The target is small ribosomal subunit protein bS20 from Verrucomicrobiota.

Target sequence: MPNIKSAKRRMRSDEVKQTRNRGIKSSLKTAERRLDDAIKDGNKENTSSALKDVNSSYDRAAKHGVIHASKASRKKSRLAARANAAA

Starting antibody Fv, with heavy (HC) and light (LC) chains each numbered sequentially: VH: EVQLVQSGAEVKKPGSSVKVSCKASGGSLFFYAVSWVRQAPGQGLEWMGVIILLVGVAVYAQKFQGRVTITADESTSTAYMELSSLRSEDTAVYYCARSLSIYSPLDYWGQGTLVTVSS VL: NFMLTQPHSVSESPGKTVTISCTRSSGSIDDNHVQWYQQRPGSAPTTVIYEDDERPSGVPDRFSGSIDSSSNSASLTISGLKTEDEADYYCQSYDSGLGVYVFGGGTKLTVL

Predicted structure:
């Protein structure tokens, strides 16, 4: 969670971009948790859907420079392995 | 100046679904988050969920989990909210509102879309 | 999850000052910024205070926001009340989880 209280003054443009990117990274973690929850519940349809969603979200984040492409690739590989191991 | 333009009013039967659109004029929603907030007649504001358009990740209020789907179309810079299994208590004005991120103030609001659910 | 509690209504005469409270039910009001929205009848809300005490461009300086940690509350203060200030006012904060927005129940301000 970002510490909203520490940012009381008007933000510069670089701070605006950092705030946006932090929110995007937080949302990627949410997509990961949904995949993990679907795996834990044993719901194969939800697991397949959640894996597609998280992979797409990482691809889009990398395309727009929010995270490095190599980090996105490692994340997608680990998430796919996690989903496959539960199958 | 950015304006959020929503689709027109709808009259729906119980058990059906409604899908409301929200599009920016004078700018793009792509790098922003869009929340959906509803207001039943004579009632307060109720947050339903948010989408971060760039990555397509949506987060839903627990009350609406399972009934609401928030999506976006990157090519048209349009956010959508679909509410299913409608009941009479879903009669409300539905607003979209923009923010820089999910922890940022809602800075621009759409004009609202009245959805009336009646038999 | 927490709730933000506001008085249902407040009223005051033109030229006077009114304060609208917003009390957080659990956790600390200091954890997350508070926004205030004004909604006139038939209109969408507009922001009058963001990040506890900041005014957007175009909002008069007679609108001010504050935080009181000891009462676990935020306040919107409107001085020099005008009849055009008659509206519903909502406070809003965040759940420290993933971006959950929490609105107060709203306060109807009547200017008599």
């Amino acid at each position: 969670m970002p510490n909203i209280k520490s940012a009381k003054r008007r933000m510069r443009s670089d701070e605006v971009k950092q705030t946006r990117n932090r929110g995007i990274k937080s949302s990627l973690k949410t997509a990961e948790r949904r995949l993990d929850d679907a795996i834990k519940d044993g719901n194969k349809e939800n697991t397949s859907s959640a894996l597609k969603d998280v992979n797409s979200s990482y691809d889009r984040a990398a395309k727009h420079g929010v995270i490095h492409a190599s980090k996105a690739s490692r994340k997608k590989s680990r998430l796919a392995a996690r989903a496959n191991a539960a199958a | 100046e950015v304006q959020l333009v929503q689709s027109g009013a709808e009259v729906k039967k119980p058990g059906s679904s409604v899908k409301v659109s929200c599009k920016a004029s004078g700018g793009s929603l792509f790098f922003y988050a869009v929340s959906w907030v509803r207001q039943a007649p004579g009632q307060g504001l109720e947050w339903m969920g948010v989408i971060i358009l760039l990555v397509g990740v949506a987060v839903y209020a627990q009350k609406f989990q399972g009934r609401v789907t928030i999506t976006a179309d990157e090519s048209t810079s349009t956010a959508y909210m679909e509410l299913s299994s409608l009941r009479s208590e879903d009669t409300a004005v539905y607003y979209c509102a923009r923010s820089l991120s999910i922890y940022s103030p809602l800075d621009y609001w759409g004009q609202g879309t009245l959805v009336t659910v009646s038999s | 999850n927490f709730m933000l509690t506001q008085p249902h209504s407040v009223s005051e005469s033109p030229g006077k000052t009114v304060t609208i409270s917003c009390t957080r039910s659990s956790g600390s009001i200091d954890d997350n910024h508070v926004q205030w929205y004004q909604q006139r009848p038939g209109s969408a809300p507009t922001t009058v205070i963001y990040e506890d005490d900041e005014r957007p461009s175009g909002v008069p300086d007679r609108f001010s926001g504050s935080i009181d940690s000891s009462s676990n509350s935020a306040s919107l203060t409107i001085s020099g009340l005008k009849t055009e200030d008659e509206a519903d006012y909502y406070c809003q904060s965040y759940d420290s989880g993933l971006g959950v927005y929490v609105f107060g129940g709203g306060t109807k301000l009547t200017v008599l």

Every structure and binding outcome here is computed, and none has been measured.

## Light chain loops

LC His33, Arg55 and Leu98 make no lasting contact with the target. Does LC H33I+R55W+L98T matter?

Computed binding drops sharply, and the model cannot place the mutant reliably. The contacts do not explain why. The start remains our working design.

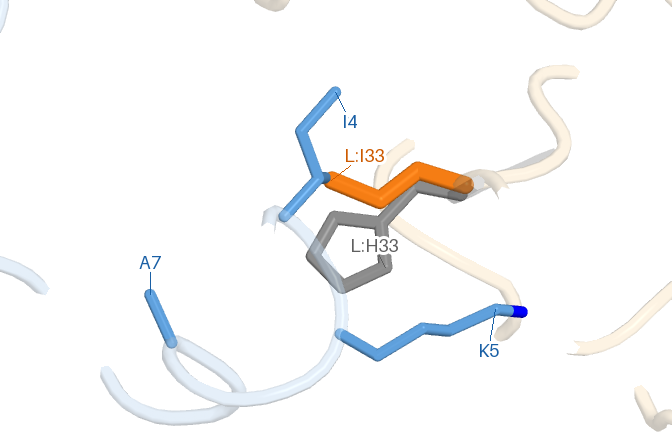
LC H33I overlaid on the earlier pose near target Ile4, Lys5 and Ala7, with the old side chain gray, the new orange and the target blue. Each close-up shows one of several predicted models, with close polar atoms joined by dashes; some don't hold up in repeat predictions, and the text doesn't count them.

## Glycine to arginine

HC Gly56 grazes target Arg60. What happens when HC G56R brings in another positive charge?

Computed binding goes up, and we keep the change. HC Arg56 lies against target Arg60, and that packing may outweigh the repulsion.

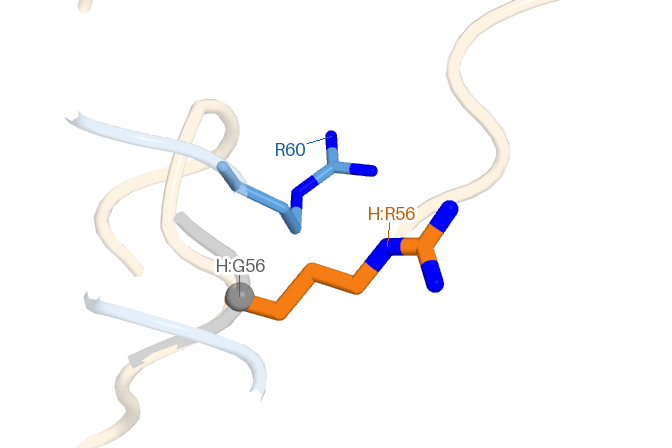
HC G56R beside target Arg60.

## Leucine to lysine

HC Leu54 nestles against target Ile24, His64 and Val66, with a backbone hydrogen bond to Arg60. Can HC L54K do the same job?

The mutant is far less likely to bind, by the model, and finds no dependable position. This largely nonpolar patch probably accommodates a charge poorly.

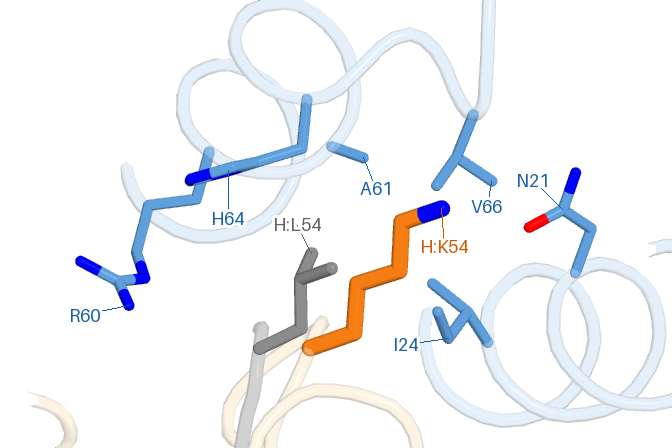
HC L54K overlaid on the earlier pose among target Ile24, Arg60, His64 and Val66.

## Leucine to tyrosine

HC Leu100 rests on target Val16, Thr19 and Arg20. What does a ring, HC L100Y, do here?

It lowers computed binding. Tyrosine keeps target Val16 and Arg20 but loses Thr19, suggesting that branched leucine fits the helix better.

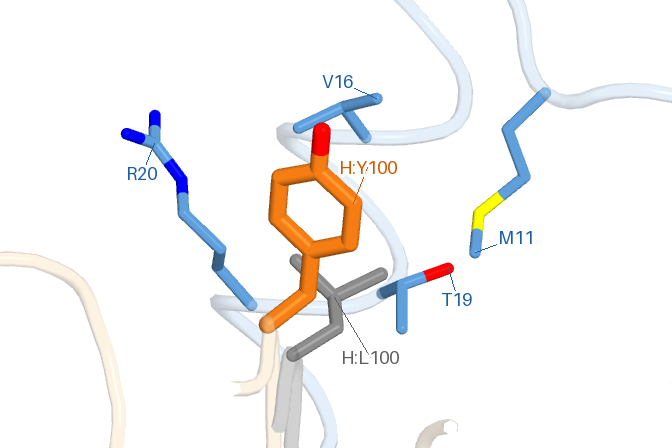
HC L100Y with target Val16, Thr19 and Arg20.

## Leucine to serine

HC Leu53 brushes target Arg60. How does the smaller side chain of HC L53S fare?

Computed binding holds level, and leucine stays. Serine makes the same glancing contact, so this side chain seems to contribute little.

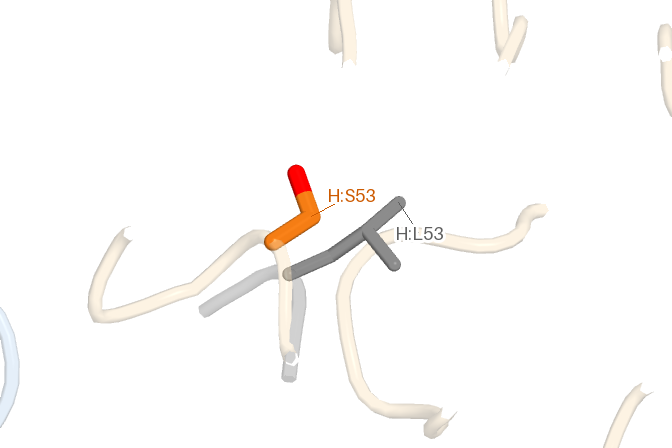
HC L53S, with no target residue close enough to draw.

## Across both chains

HC Ser104 skims target Thr19, LC Tyr50 hydrogen-bonds to the backbone of target Arg9, and LC Arg55 has no regular partner. What follows from HC S104M with LC Y50F+R55L?

Predicted binding is about the same, and none is kept. Methionine settles against target Thr19, while neither LC residue holds the target. Gain and loss may cancel.

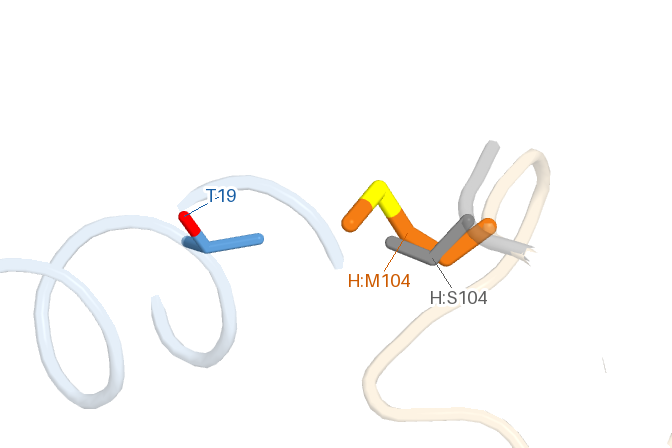
HC S104M beside target Thr19.

## Two rings and a valine

HC Phe30 leans on target His64. HC Phe31 meets target Arg20 through packing and a backbone hydrogen bond, and HC Val59 just reaches target Thr30 and Arg34. Where does HC F30L+F31G+V59N take us?

The mutant is about as likely to bind, by the model, so the working design stands. Leucine still covers target His64, and glycine nearly loses Arg20. Asparagine hydrogen-bonds to target Arg34, perhaps compensating.

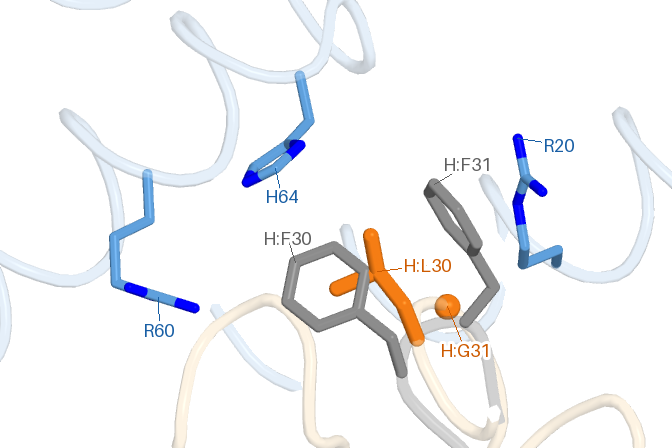
HC F30L+F31G with target Arg20, Arg60 and His64.

## Across the heavy chain loops

HC Phe30 contacts target His64, HC Val59 grazes Thr30 and Arg34, and HC Leu100 covers Val16, Thr19 and Arg20. What about HC F30E+V59F+L100Y?

Computed binding falls steeply, leaving no trustworthy structure. HC L100Y cost less alone, so the other changes probably add to the loss.

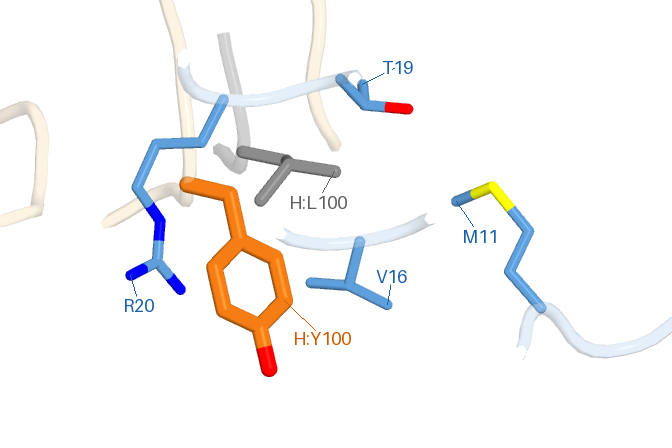
HC L100Y near target Val16, Thr19 and Arg20.

## Isoleucine to tryptophan

HC Ile102 lightly touches target Ser26. Is there room for HC I102W?

Computed binding rises greatly, and tryptophan joins the working design. It hydrogen-bonds to target Ser26 and spreads over Ser26, Ser27 and Thr30. These small side chains likely leave space for a broad ring to lie along the helix.

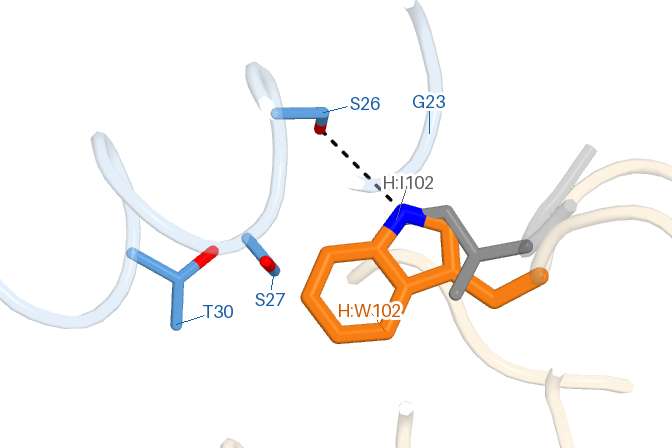
HC I102W with target Gly23, Ser26, Ser27 and Thr30.

## Histidine, glutamate and valine

HC Phe30 and Leu54 both meet target His64, the leucine also making a backbone hydrogen bond to Arg60. HC Tyr32 brushes target Arg20. Which way does HC F30H+Y32E+L54V move things?

Computed binding goes down. Histidine hydrogen-bonds to target His64, glutamate forms a salt bridge with Arg20, and valine adds Ile24 to the leucine's contacts. However, HC Trp102 loses its hydrogen bond to target Ser26, and the new polar pairs may not repay the cost of shedding water.

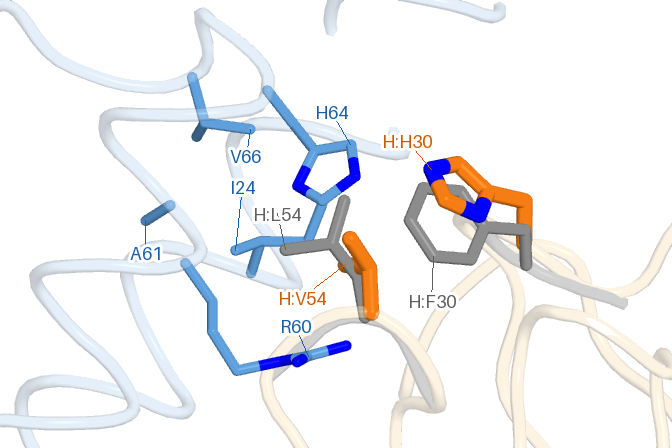
HC F30H+L54V with target Ile24, Arg60 and His64.

## Proline, glutamate and glutamine

HC Leu53 skims target Arg60, LC Glu54 skims target Lys8, and HC Tyr103 has no lasting contact. What should we expect of HC L53P+Y103E with LC E54Q?

By the model, this mutant is more likely to bind, and all three changes carry forward. Proline grazes target Arg60, glutamate grazes Ser26, and glutamine has no steady partner. HC Leu54 regains target Ile24, a contact lost when tryptophan arrived. Proline might stiffen the loop, but no single change can take the credit.

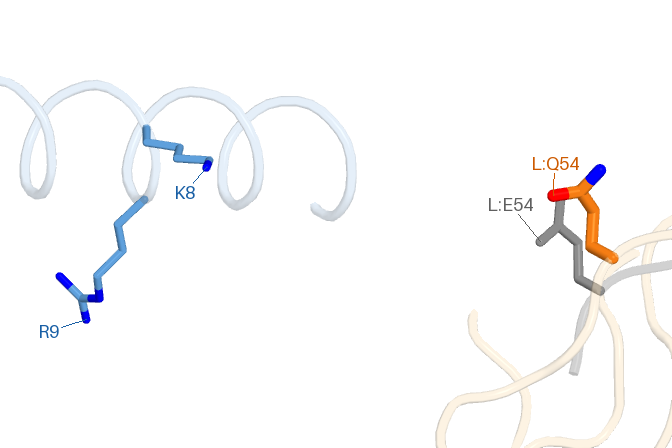
LC E54Q near target Lys8 and Arg9.

## Three polar side chains

HC Phe30 and Tyr32 now rest on target His64 and Arg20, respectively. HC Val55 fits against target Ile24, Ser57 and Ala61, with a backbone hydrogen bond to Ser57. How does HC F30N+Y32D+V55Q do?

Computed binding plunges, and no reliable complex emerges. Lost nonpolar packing is a plausible cause, though we cannot separate the changes.

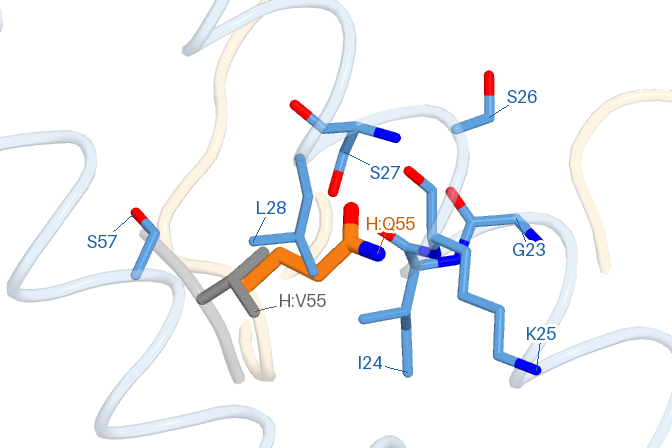
HC V55Q overlaid on the earlier pose near target Ile24, Leu28 and Ser57.

## Lysine, tyrosine and leucine

HC Phe31 contacts target Arg20 and His64, and HC Val57 contacts Ser27. HC Leu54 meets target Ile24 and His64 and keeps its backbone bond to Arg60. What comes of HC F31K+L54Y+V57L?

The model finds binding much less likely and cannot settle on a placement. Lysine may repel target Arg20, or the larger residues may crowd the helices.

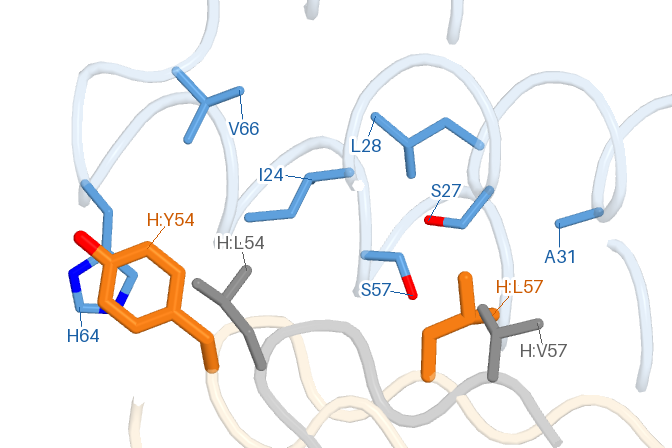
HC L54Y+V57L with target Ile24, Ser27 and His64.

## Tyrosine, glutamate and leucine

HC Phe31 and Tyr32 share target Arg20, the former also reaching His64, while HC Val57 sits on target Ser27. Does HC F31Y+Y32E+V57L suit them?

Computed binding goes far down, even though glutamate forms a salt bridge with target Arg20 and leucine spans Ser27 and Ala31. HC Tyr31 only grazes target Arg20 and Ile24, and HC Val55 loses target Ile24, so disturbed packing may outweigh the additions.

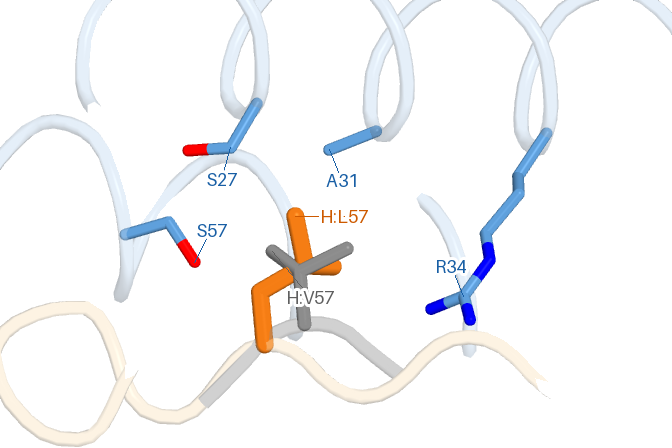
HC V57L with target Ser27, Ala31, Arg34 and Ser57.

## Tryptophan to phenylalanine

HC Trp102 hydrogen-bonds to target Ser26 and covers Ser27 and Thr30. Will HC W102F serve as well?

Binding becomes less likely, by the model. Phenylalanine lies against target Ser26 and Ser27 but lacks the hydrogen bond and misses Thr30. Tryptophan's reach and ring NH may both count.

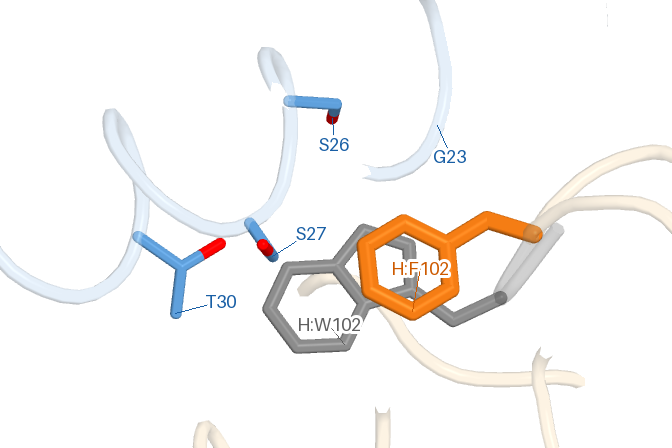
HC W102F with target Ser26, Ser27 and Thr30.

## Leucine to glutamine

HC Leu100 now rests on target Val16 and Thr19. What does the similarly sized amide of HC L100Q bring?

Computed binding declines, and the binder shifts position. Glutamine only brushes target Thr19 and Arg20, presumably because it is a poor partner for nonpolar Val16.

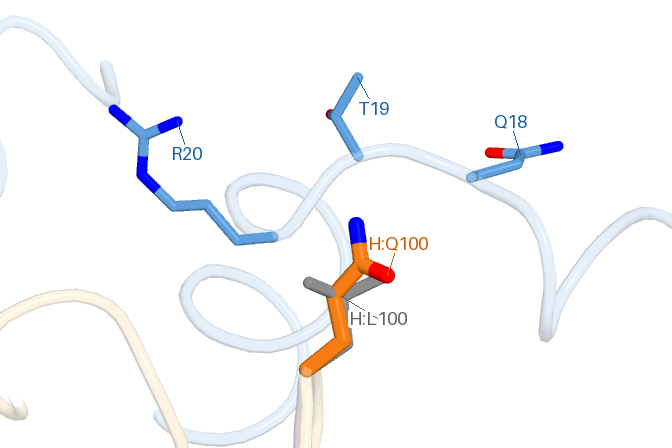
HC L100Q near target Gln18, Thr19 and Arg20, with the old binder overlaid on the new pose.

## Two rings and an acid

HC Arg56 lies along target Arg60, HC Val57 on Ser27, and HC Leu100 on Val16 and Thr19. How does HC R56W+V57D+L100Y compare?

Computed binding is far lower, with no convincing pose. HC L100Y was unfavorable alone, and burying aspartate could add a further cost.

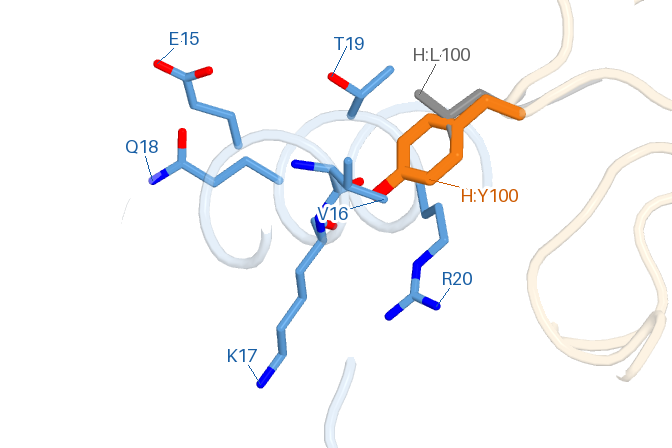
HC L100Y overlaid on the earlier pose near target Val16, Thr19 and Arg20.

## What the target wants

The best design carries HC L53P+G56R+I102W+Y103E and LC E54Q. By the model, it is far more likely to bind than the start, and its interface is confidently predicted.

Final sequence: VH: EVQLVQSGAEVKKPGSSVKVSCKASGGSLFFYAVSWVRQAPGQGLEWMGVIIPLVRVAVYAQKFQGRVTITADESTSTAYMELSSLRSEDTAVYYCARSLSWESPLDYWGQGTLVTVSS VL: NFMLTQPHSVSESPGKTVTISCTRSSGSIDDNHVQWYQQRPGSAPTTVIYEDDQRPSGVPDRFSGSIDSSSNSASLTISGLKTEDEADYYCQSYDSGLGVYVFGGGTKLTVL

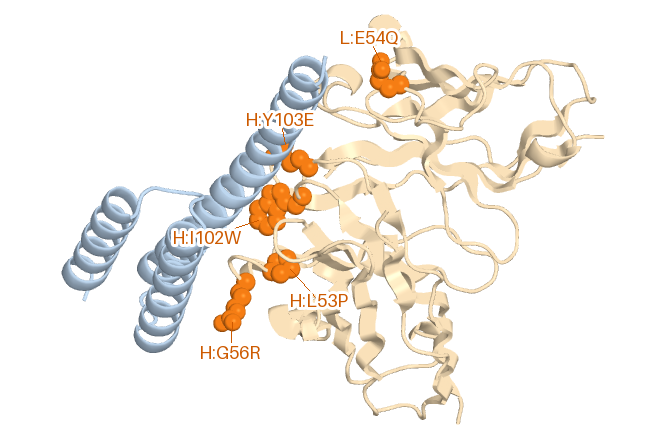
The final complex, with the target pale blue, the binder pale orange and side chains that differ from the start as orange spheres.

The predictions favor a heavy chain fitted closely to the target's helices. They prefer tryptophan at HC 102 for target Ser26, Ser27 and Thr30, leucine at HC 100 for Val16 and Thr19, and arginine over glycine at HC 56 beside Arg60. Compact nonpolar residues at HC 52, 54, 55 and 57 cover target Ile24, Ser27, Ala61 and His64, while that loop makes backbone hydrogen bonds with Arg34, Ser57 and Arg60. Rings at HC 30 to 32 meet target His64 and Arg20, although one combination tolerates losing the first two.

The predictions argue against lysine at HC 54, tyrosine or glutamine at HC 100, and a smaller ring at HC 102. They also disfavor the combinations that put a charge at HC 30 to 32, even where a salt bridge forms. On this basic target, close fit appears to count for more than matching charges.